Engineer: The target is a decapping nuclease from Eurotiomycetidae.

Target sequence: MPKAPLLKGLLLPIGEIPLDSIHPDPNISCTKKDLKTITSYNLLPKKEKSMVVPGTPSIYKPPTTPTHIPPDSGKYILDPNSLIFPNCSLEPLLRAITTTTTTTGKPKVNLTTTDLITDRRNLRLLLGFVSSSKKPFRIDVEVINTTVLLSLWTSSKTNFVGQFQGYGHSFEKAATWNPRYIRGSIIHNRAVRYTLGGIHILLRYEVDACMPGKPPPAHTSTSTPTNTNHQSPTGIRVINSGTLVHPNRIIEIKTGPVSKRLDNSKNLEQMWFSHTPILCTGQYQPDGTFLPARAQNMEKEGRLEQWERDNEEKIRKLVRVLEMVFEVVRGVPHRCALVHDGDGVLRVYQVDENAKGGLGRGVPRDLRALWDVDVK

Starting minibinder sequence: FDFDDDEELRALAREYQRRARDFEAALARADEKDTDYTPEFERAVKRWFRANDAFFDTLDRKQRQ

Predicted complex (target, then binder):
Amino acid sequence: MPKAPLLKGLLLPIGEIPLDSIHPDPNISCTKKDLKTITSYNLLPKKEKSMVVPGTPSIYKPPTTPTHIPPDSGKYILDPNSLIFPNCSLEPLLRAITTTTTTTGKPKVNLTTTDLITDRRNLRLLLGFVSSSKKPFRIDVEVINTTVLLSLWTSSKTNFVGQFQGYGHSFEKAATWNPRYIRGSIIHNRAVRYTLGGIHILLRYEVDACMPGKPPPAHTSTSTPTNTNHQSPTGIRVINSGTLVHPNRIIEIKTGPVSKRLDNSKNLEQMWFSHTPILCTGQYQPDGTFLPARAQNMEKEGRLEQWERDNEEKIRKLVRVLEMVFEVVRGVPHRCALVHDGDGVLRVYQVDENAKGGLGRGVPRDLRALWDVDVK
Amino acid sequence: FDFDDDEELRALAREYQRRARDFEAALARADEKDTDYTPEFERAVKRWFRANDAFFDTLDRKQRQ
């Protein structure tokens, strides 16, 4: 696969954060506080330019008699949000927030008091950095008022599987089904808010599946299909359907060979960031024969809490590096990018707004109203 | 691990498979009603979790020997 230079479209560095300059407060809490589910949505195929809010994750069903699941093959979309919304990969989240309202008609989150809006994967990359990972990355930054918005930069938005690389996509297809109102869905995203080390975070993440469950009462839901307006200023159609699934039903799906433990620290870390409670695993032999799929409630087993206790130092470093990033990016009038090239230094670059003729214009103007202070 | 030689695990695996089929059938009937919930489906889910736990608790216990 071709590699693109991480510095494409960037100007001079305006700040550096060496790994050894990160001195965390040892007394901060590593517990996520005030955890709340904010919204969710499904994206439909790109040409439909439509989203379903709140939609639903795919519904888990255990494969009934899996003796063989085909290997993954062909083309897979790695980042549907960025593929469909190249100007602002956070746009569908912001549209879902405006649609998912309380009984008073207001969004469930106040963005004027939010410090950080990010995908889970960006926090995991930064956690890796403070843990001495050599993995290079670039994260693009937009600031609105004091809110920092992080968007991962990637050189490719799809992955082609021509040789064996596992069964993950095929197993997910075999272990899930989609209700009619999300037919054709390519991703389900969910957003939660919480405070970590004094940082008010709105976190988006992909959801693999959910356990079936009783829908919420109709008077608190927009589950009736409606023809919402066809005319968002950016052309996305929002379809009000589905249910905001209770957090205790959310599932992470993992597959791997029978020789590998799937309830490992890497997978628990992923689940800890989003507070995803259930791990469903499919383990396979080389010929594609699967054991019965297993479901475990990692939250109920205390495994997420144990992961937190085992990782307090790096969580505190994550909080500290985020604070250091905020200090740099809030102090400048231009968009920035965070770049790690594997050398143990997180660098902040100014984005060249002229290099791409306004490409990636950032948050659409109409959605910036989410940062307006309400008349009290 | 080869659980095919263990009659207890084989019996639990058959029960798991039966409950997985019941789960899928109940889900299909709920989908016909355009919902992800019926009382029948909820019961099928609970039976499947019981079979899941019985099989994997037994498997884990035997592997620790």

Analyst: All structures and binding effects here come from computation rather than measurement.

Engineer: What does Asp4Arg do, in the binder's N-terminal loop?

Analyst: Predicted affinity rises. Asp4 has no lasting partner, whereas arginine forms a salt bridge with target Asp287, so a positive charge probably suits this acidic spot. Binder Phe3 and Tyr16 also gain contacts with target prolines, and binder Asp31 pairs with target Arg180. This variant becomes the parent sequence.

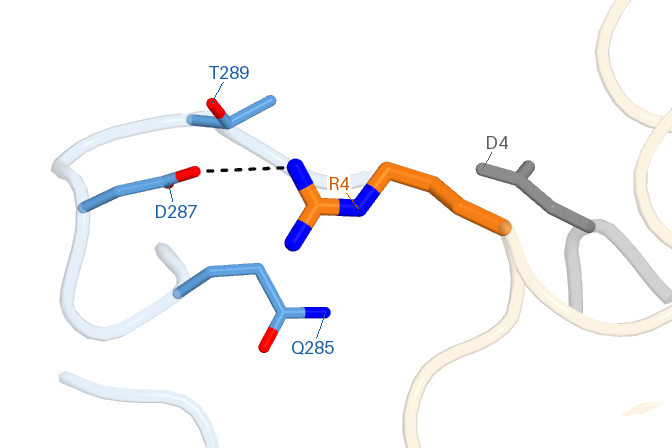
Asp4Arg near target Gln285, Asp287 and Thr289, with the old side chain in gray, the new one in orange and target residues in blue. The close-ups each come from a single predicted structure, whose polar contacts are dashed; the text counts only contacts that most of the models share.

Engineer: And Leu27Glu, in the first helix?

Analyst: It is strongly disfavored by the calculation. Leu27 rests against target Lys61 and Trp177, while the variant has no reliably modelled complex. Glutamate might seem a good partner for lysine, but the likely cost is losing nonpolar contact and burying a charge beside the tryptophan. Leu27 stays.

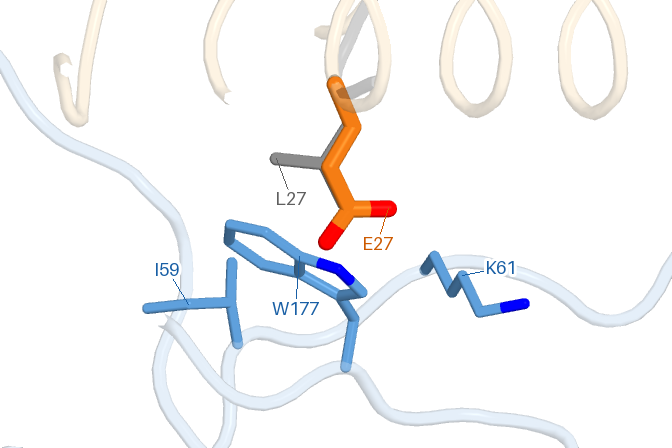
Leu27Glu overlaid on the parent's pose, beside target Ile59, Lys61 and Trp177.

Engineer: What about Ala13Met and Phe23Lys in the first helix, with Phe56Asn in the second?

Analyst: That variant is far less likely to bind, by the model, and is dropped. No dependable arrangement on the target emerges. In the parent, Ala13 only grazes target Pro292, but Phe23 nestles among target Tyr60, Lys61, Pro62 and Pro212, and Phe56 covers target Pro292, Ala293 and Arg294. Polar replacements plausibly strip both patches of hydrophobic contact, though no single mutation can be blamed.

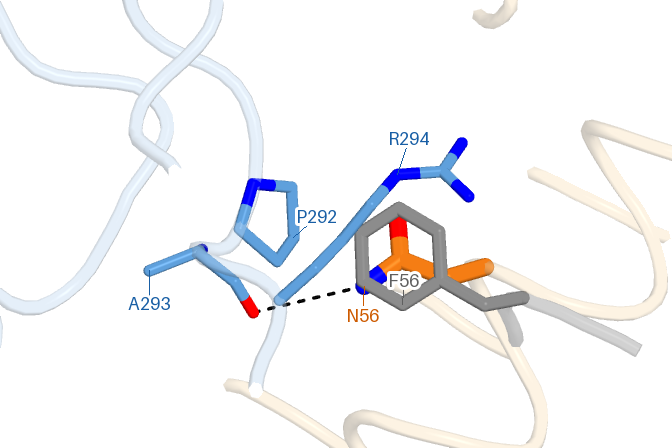
Phe56Asn with target Pro292, Ala293 and Arg294.

Engineer: Suppose the mutations are Phe3Leu, Phe23Tyr and Phe56Leu.

Analyst: Predicted affinity falls sharply, again without a trustworthy bound structure. The parent's Phe3 lies against target Leu291 and Pro292. Leucines at 3 and 56 remain hydrophobic but lack flat rings, and a hydroxyl at 23 may fit poorly in its enclosed site. These possibilities cannot be separated, and the parent sequence stands.

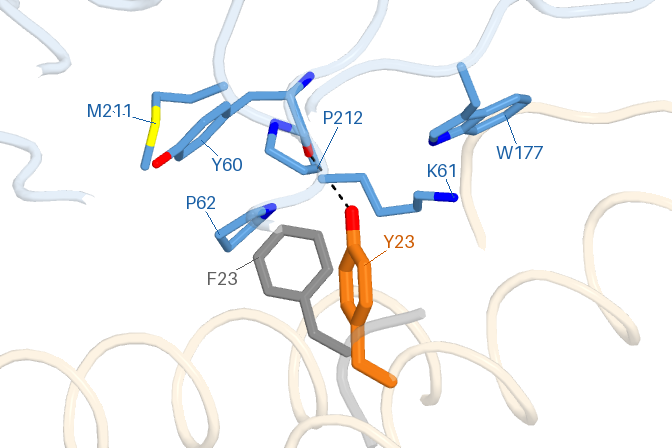
Phe23Tyr among target Tyr60, Lys61, Pro62 and Pro212.

Engineer: How does Asp31Phe fare, toward the end of the first helix?

Analyst: The modelled interaction gets much stronger. Aspartate touches target Trp177 and holds target Arg180 through a salt bridge and a backbone hydrogen bond. Phenylalanine gives up those polar links and lies against both residues. A broad ring probably gains more from covering the tryptophan and arginine than the charge pair supplies. Phe31 joins the parent sequence.

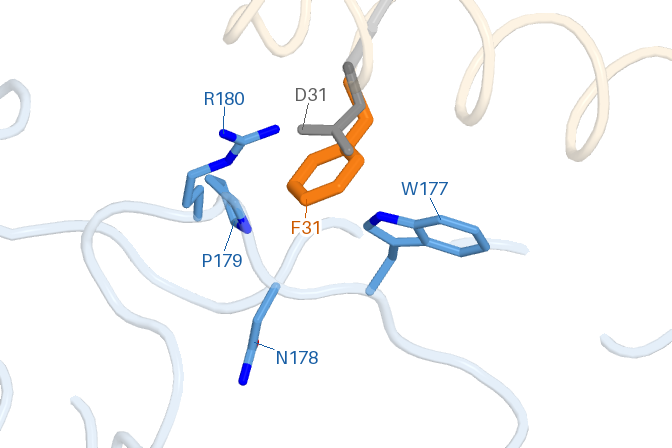
Asp31Phe beside target Trp177, Asn178, Pro179 and Arg180.

Engineer: What happens with Asp22Glu in the first helix, plus Asn52Tyr and Phe56Tyr in the second?

Analyst: Together they are predicted to destabilize the complex. Position 22 makes no persistent contact either way. Tyr52 keeps the hydrogen bond to target Ala295's backbone and reaches target Arg294, while Tyr56 adds a bond to target Pro292's backbone. However, binder Gln17 loses target Thr65, and binder Leu27 loses target Lys61. The extra bulk may shift the first helix, outweighing the local gains. None is kept.

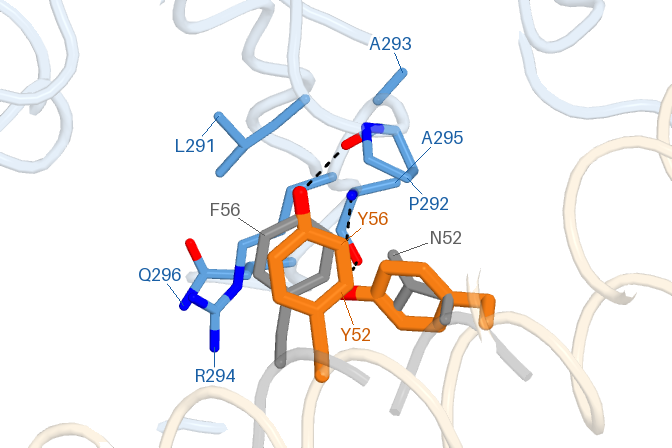
Asn52Tyr and Phe56Tyr along target residues Leu291 through Gln296.

Engineer: And Arg4Asp and Asn52Phe, with Tyr37Asp in the loop between the helices?

Analyst: The calculation heavily disfavors this set and gives it no credible placement. Arg4Asp removes the partner of target Asp287, Tyr37Asp removes a ring lying along target Gly213, Lys214 and Pro215, and phenylalanine's side chain cannot hydrogen bond to target Ala295. Any of these could contribute, and all are discarded.

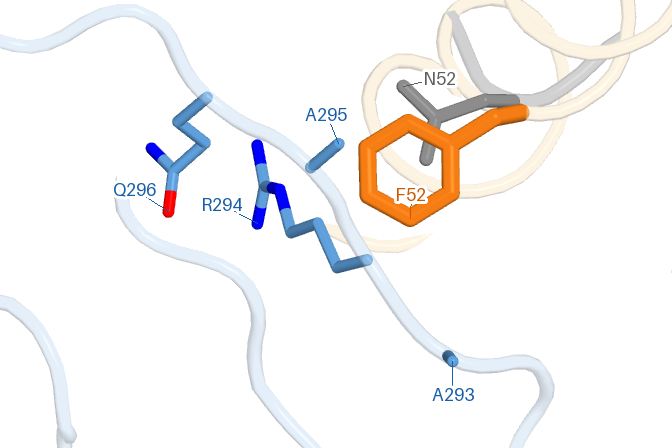
Asn52Phe superimposed on the parent's pose, near target Ala293, Arg294, Ala295 and Gln296.

Engineer: What does Trp48Met do in the second helix?

Analyst: The modelled interaction gets weaker. Tryptophan spans target Tyr60, Pro62 and Ala295, whereas methionine reaches only Pro62. Binder Tyr16 also loses its hydrogen bond to target Ala293. A slim, flexible chain seems unable to bridge these two target segments, so Trp48 remains.

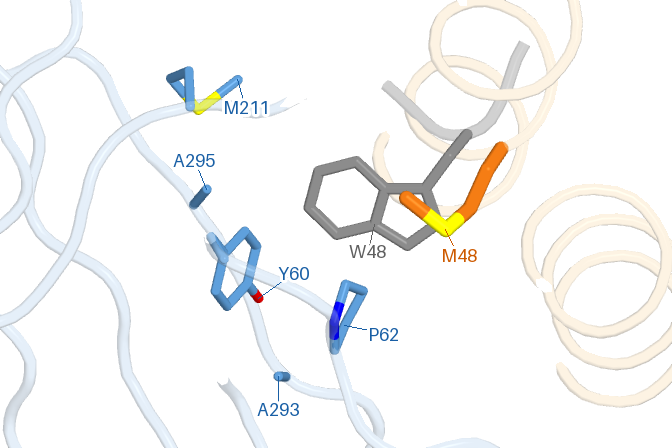
Trp48Met amid target Tyr60, Pro62, Met211 and Ala295.

Engineer: How about Phe3Tyr?

Analyst: Predicted affinity is essentially unchanged. Either ring sits against target Leu291 and Pro292, and the hydroxyl finds no new partner. The parent sequence keeps Phe3.

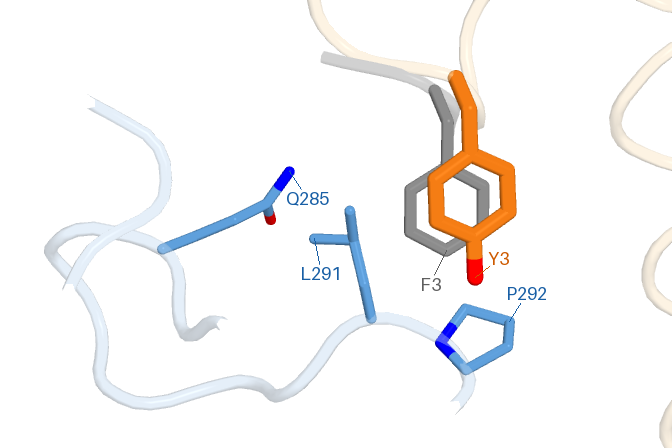
Phe3Tyr near target Gln285, Leu291 and Pro292.

Engineer: And Phe49Trp, in the second helix?

Analyst: This mutation is predicted to stabilize the complex. Tryptophan preserves phenylalanine's contacts with target Met211 and Ala295 and extends to target Gln296. Its larger ring presumably covers more of that strand. Trp49 is carried forward.

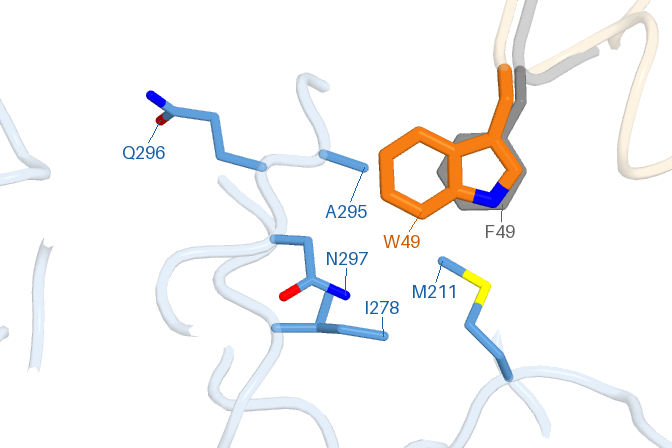
Phe49Trp with target Met211, Ala295 and Gln296.

Engineer: What comes of Trp48Ile?

Analyst: Predicted affinity falls steeply. In this parent, Trp48 touches target Tyr60, Pro62, Met211 and Ala295, and isoleucine retains just Pro62. Binder Asp2 and Gln17 also lose hydrogen bonds to the target, despite some new contacts along the first helix. As with methionine, hydrophobicity apparently cannot replace the ring's reach. Trp48 is retained.

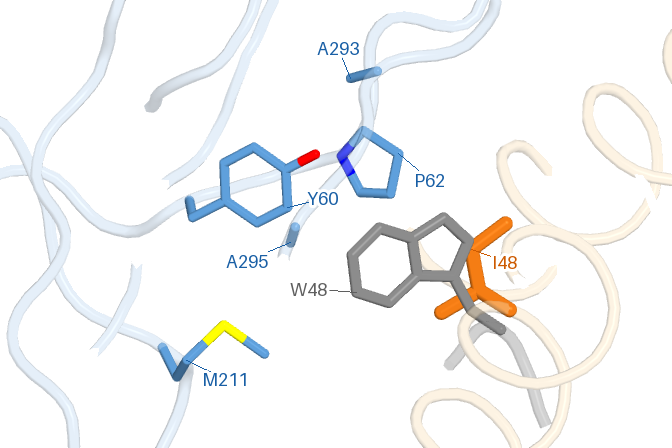
Trp48Ile surrounded by target Tyr60, Pro62, Met211 and Ala295.

Engineer: What about Gln17Asn, in the first helix?

Analyst: The modelled interaction stays about as strong. The shorter amide still meets target Thr64 and Thr65 and hydrogen bonds to the latter's backbone, though binder Arg21 slips off target Thr64. The parent sequence is unchanged.

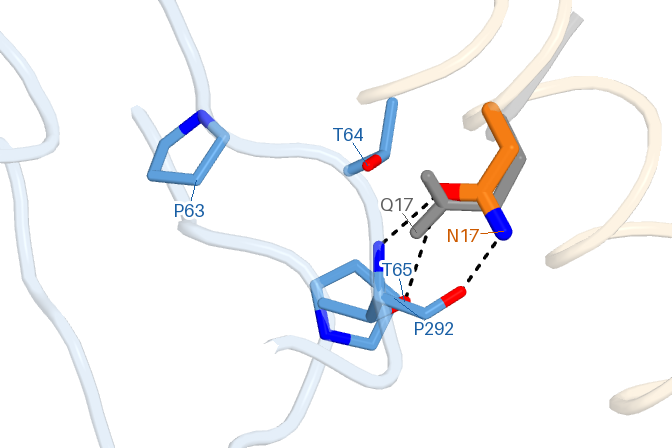
Gln17Asn beside target Pro63, Thr64 and Thr65.

Engineer: And Phe3Tyr and Gln17Asn together, with Phe41Leu in the second helix?

Analyst: The combination is favored by the calculation and becomes the parent sequence. Tyr3 touches target Leu291 and Pro292, where this parent's Phe3 meets only Leu291. Asn17 keeps glutamine's contacts, and Leu41 takes over phenylalanine's place against target Pro212. Elsewhere, binder Glu24 and Ala28 gain target Trp177 and binder Phe31 gains target Ile59, while binder Leu27 loses target Lys61. A subtle resettling of the helices may explain the result. Phe3Tyr and Gln17Asn are each neutral alone, but Phe41Leu is never isolated, so the credit belongs to the set.

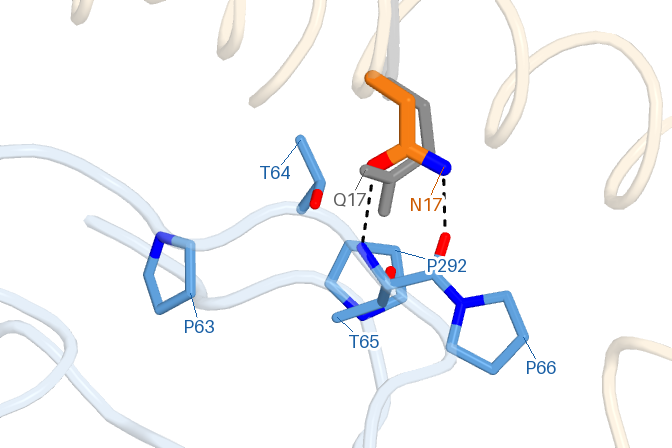
Gln17Asn in the combined variant, with target Thr64, Thr65 and Pro66.

Engineer: Which design comes out best overall?

Analyst: That one, with predicted affinity far above the start. It carries Phe3Tyr, Asp4Arg, Gln17Asn, Asp31Phe, Phe41Leu and Phe49Trp.

Final sequence: FDYRDDEELRALAREYNRRARDFEAALARAFEKDTDYTPELERAVKRWWRANDAFFDTLDRKQRQ

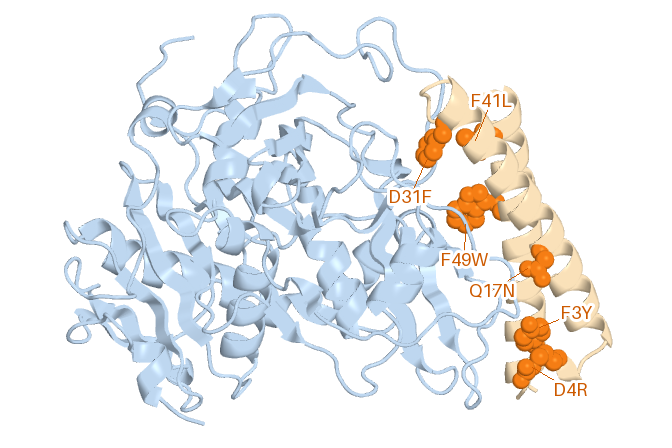
The whole final complex, with the target in pale blue, the binder in pale orange and side chains that differ from the start as orange spheres.

Engineer: So what does this target want from a binder?

Analyst: The predictions favor broad nonpolar side chains over its loops and neighboring strand. Single mutations support binder Leu27 and Phe31 around target Trp177, binder Trp48 bridging target Tyr60, Pro62 and Ala295, and binder Trp49 beside target Met211. They also favor a positive charge at binder position 4, facing target Asp287.

Binder Phe23, Tyr37 and Phe56 lay rings against target prolines, and binder Asn52 bonds to the target backbone. These look worth preserving, although the evidence comes from combined mutations. Position 3 accepts phenylalanine or tyrosine, 17 takes either amide, and 41 accommodates leucine in the final combination.

The predictions argue against acidic residues at 4, 27 and 31, against smaller aliphatic chains at 48, and, less certainly, against polar replacements for the interface rings or extra bulk at 52.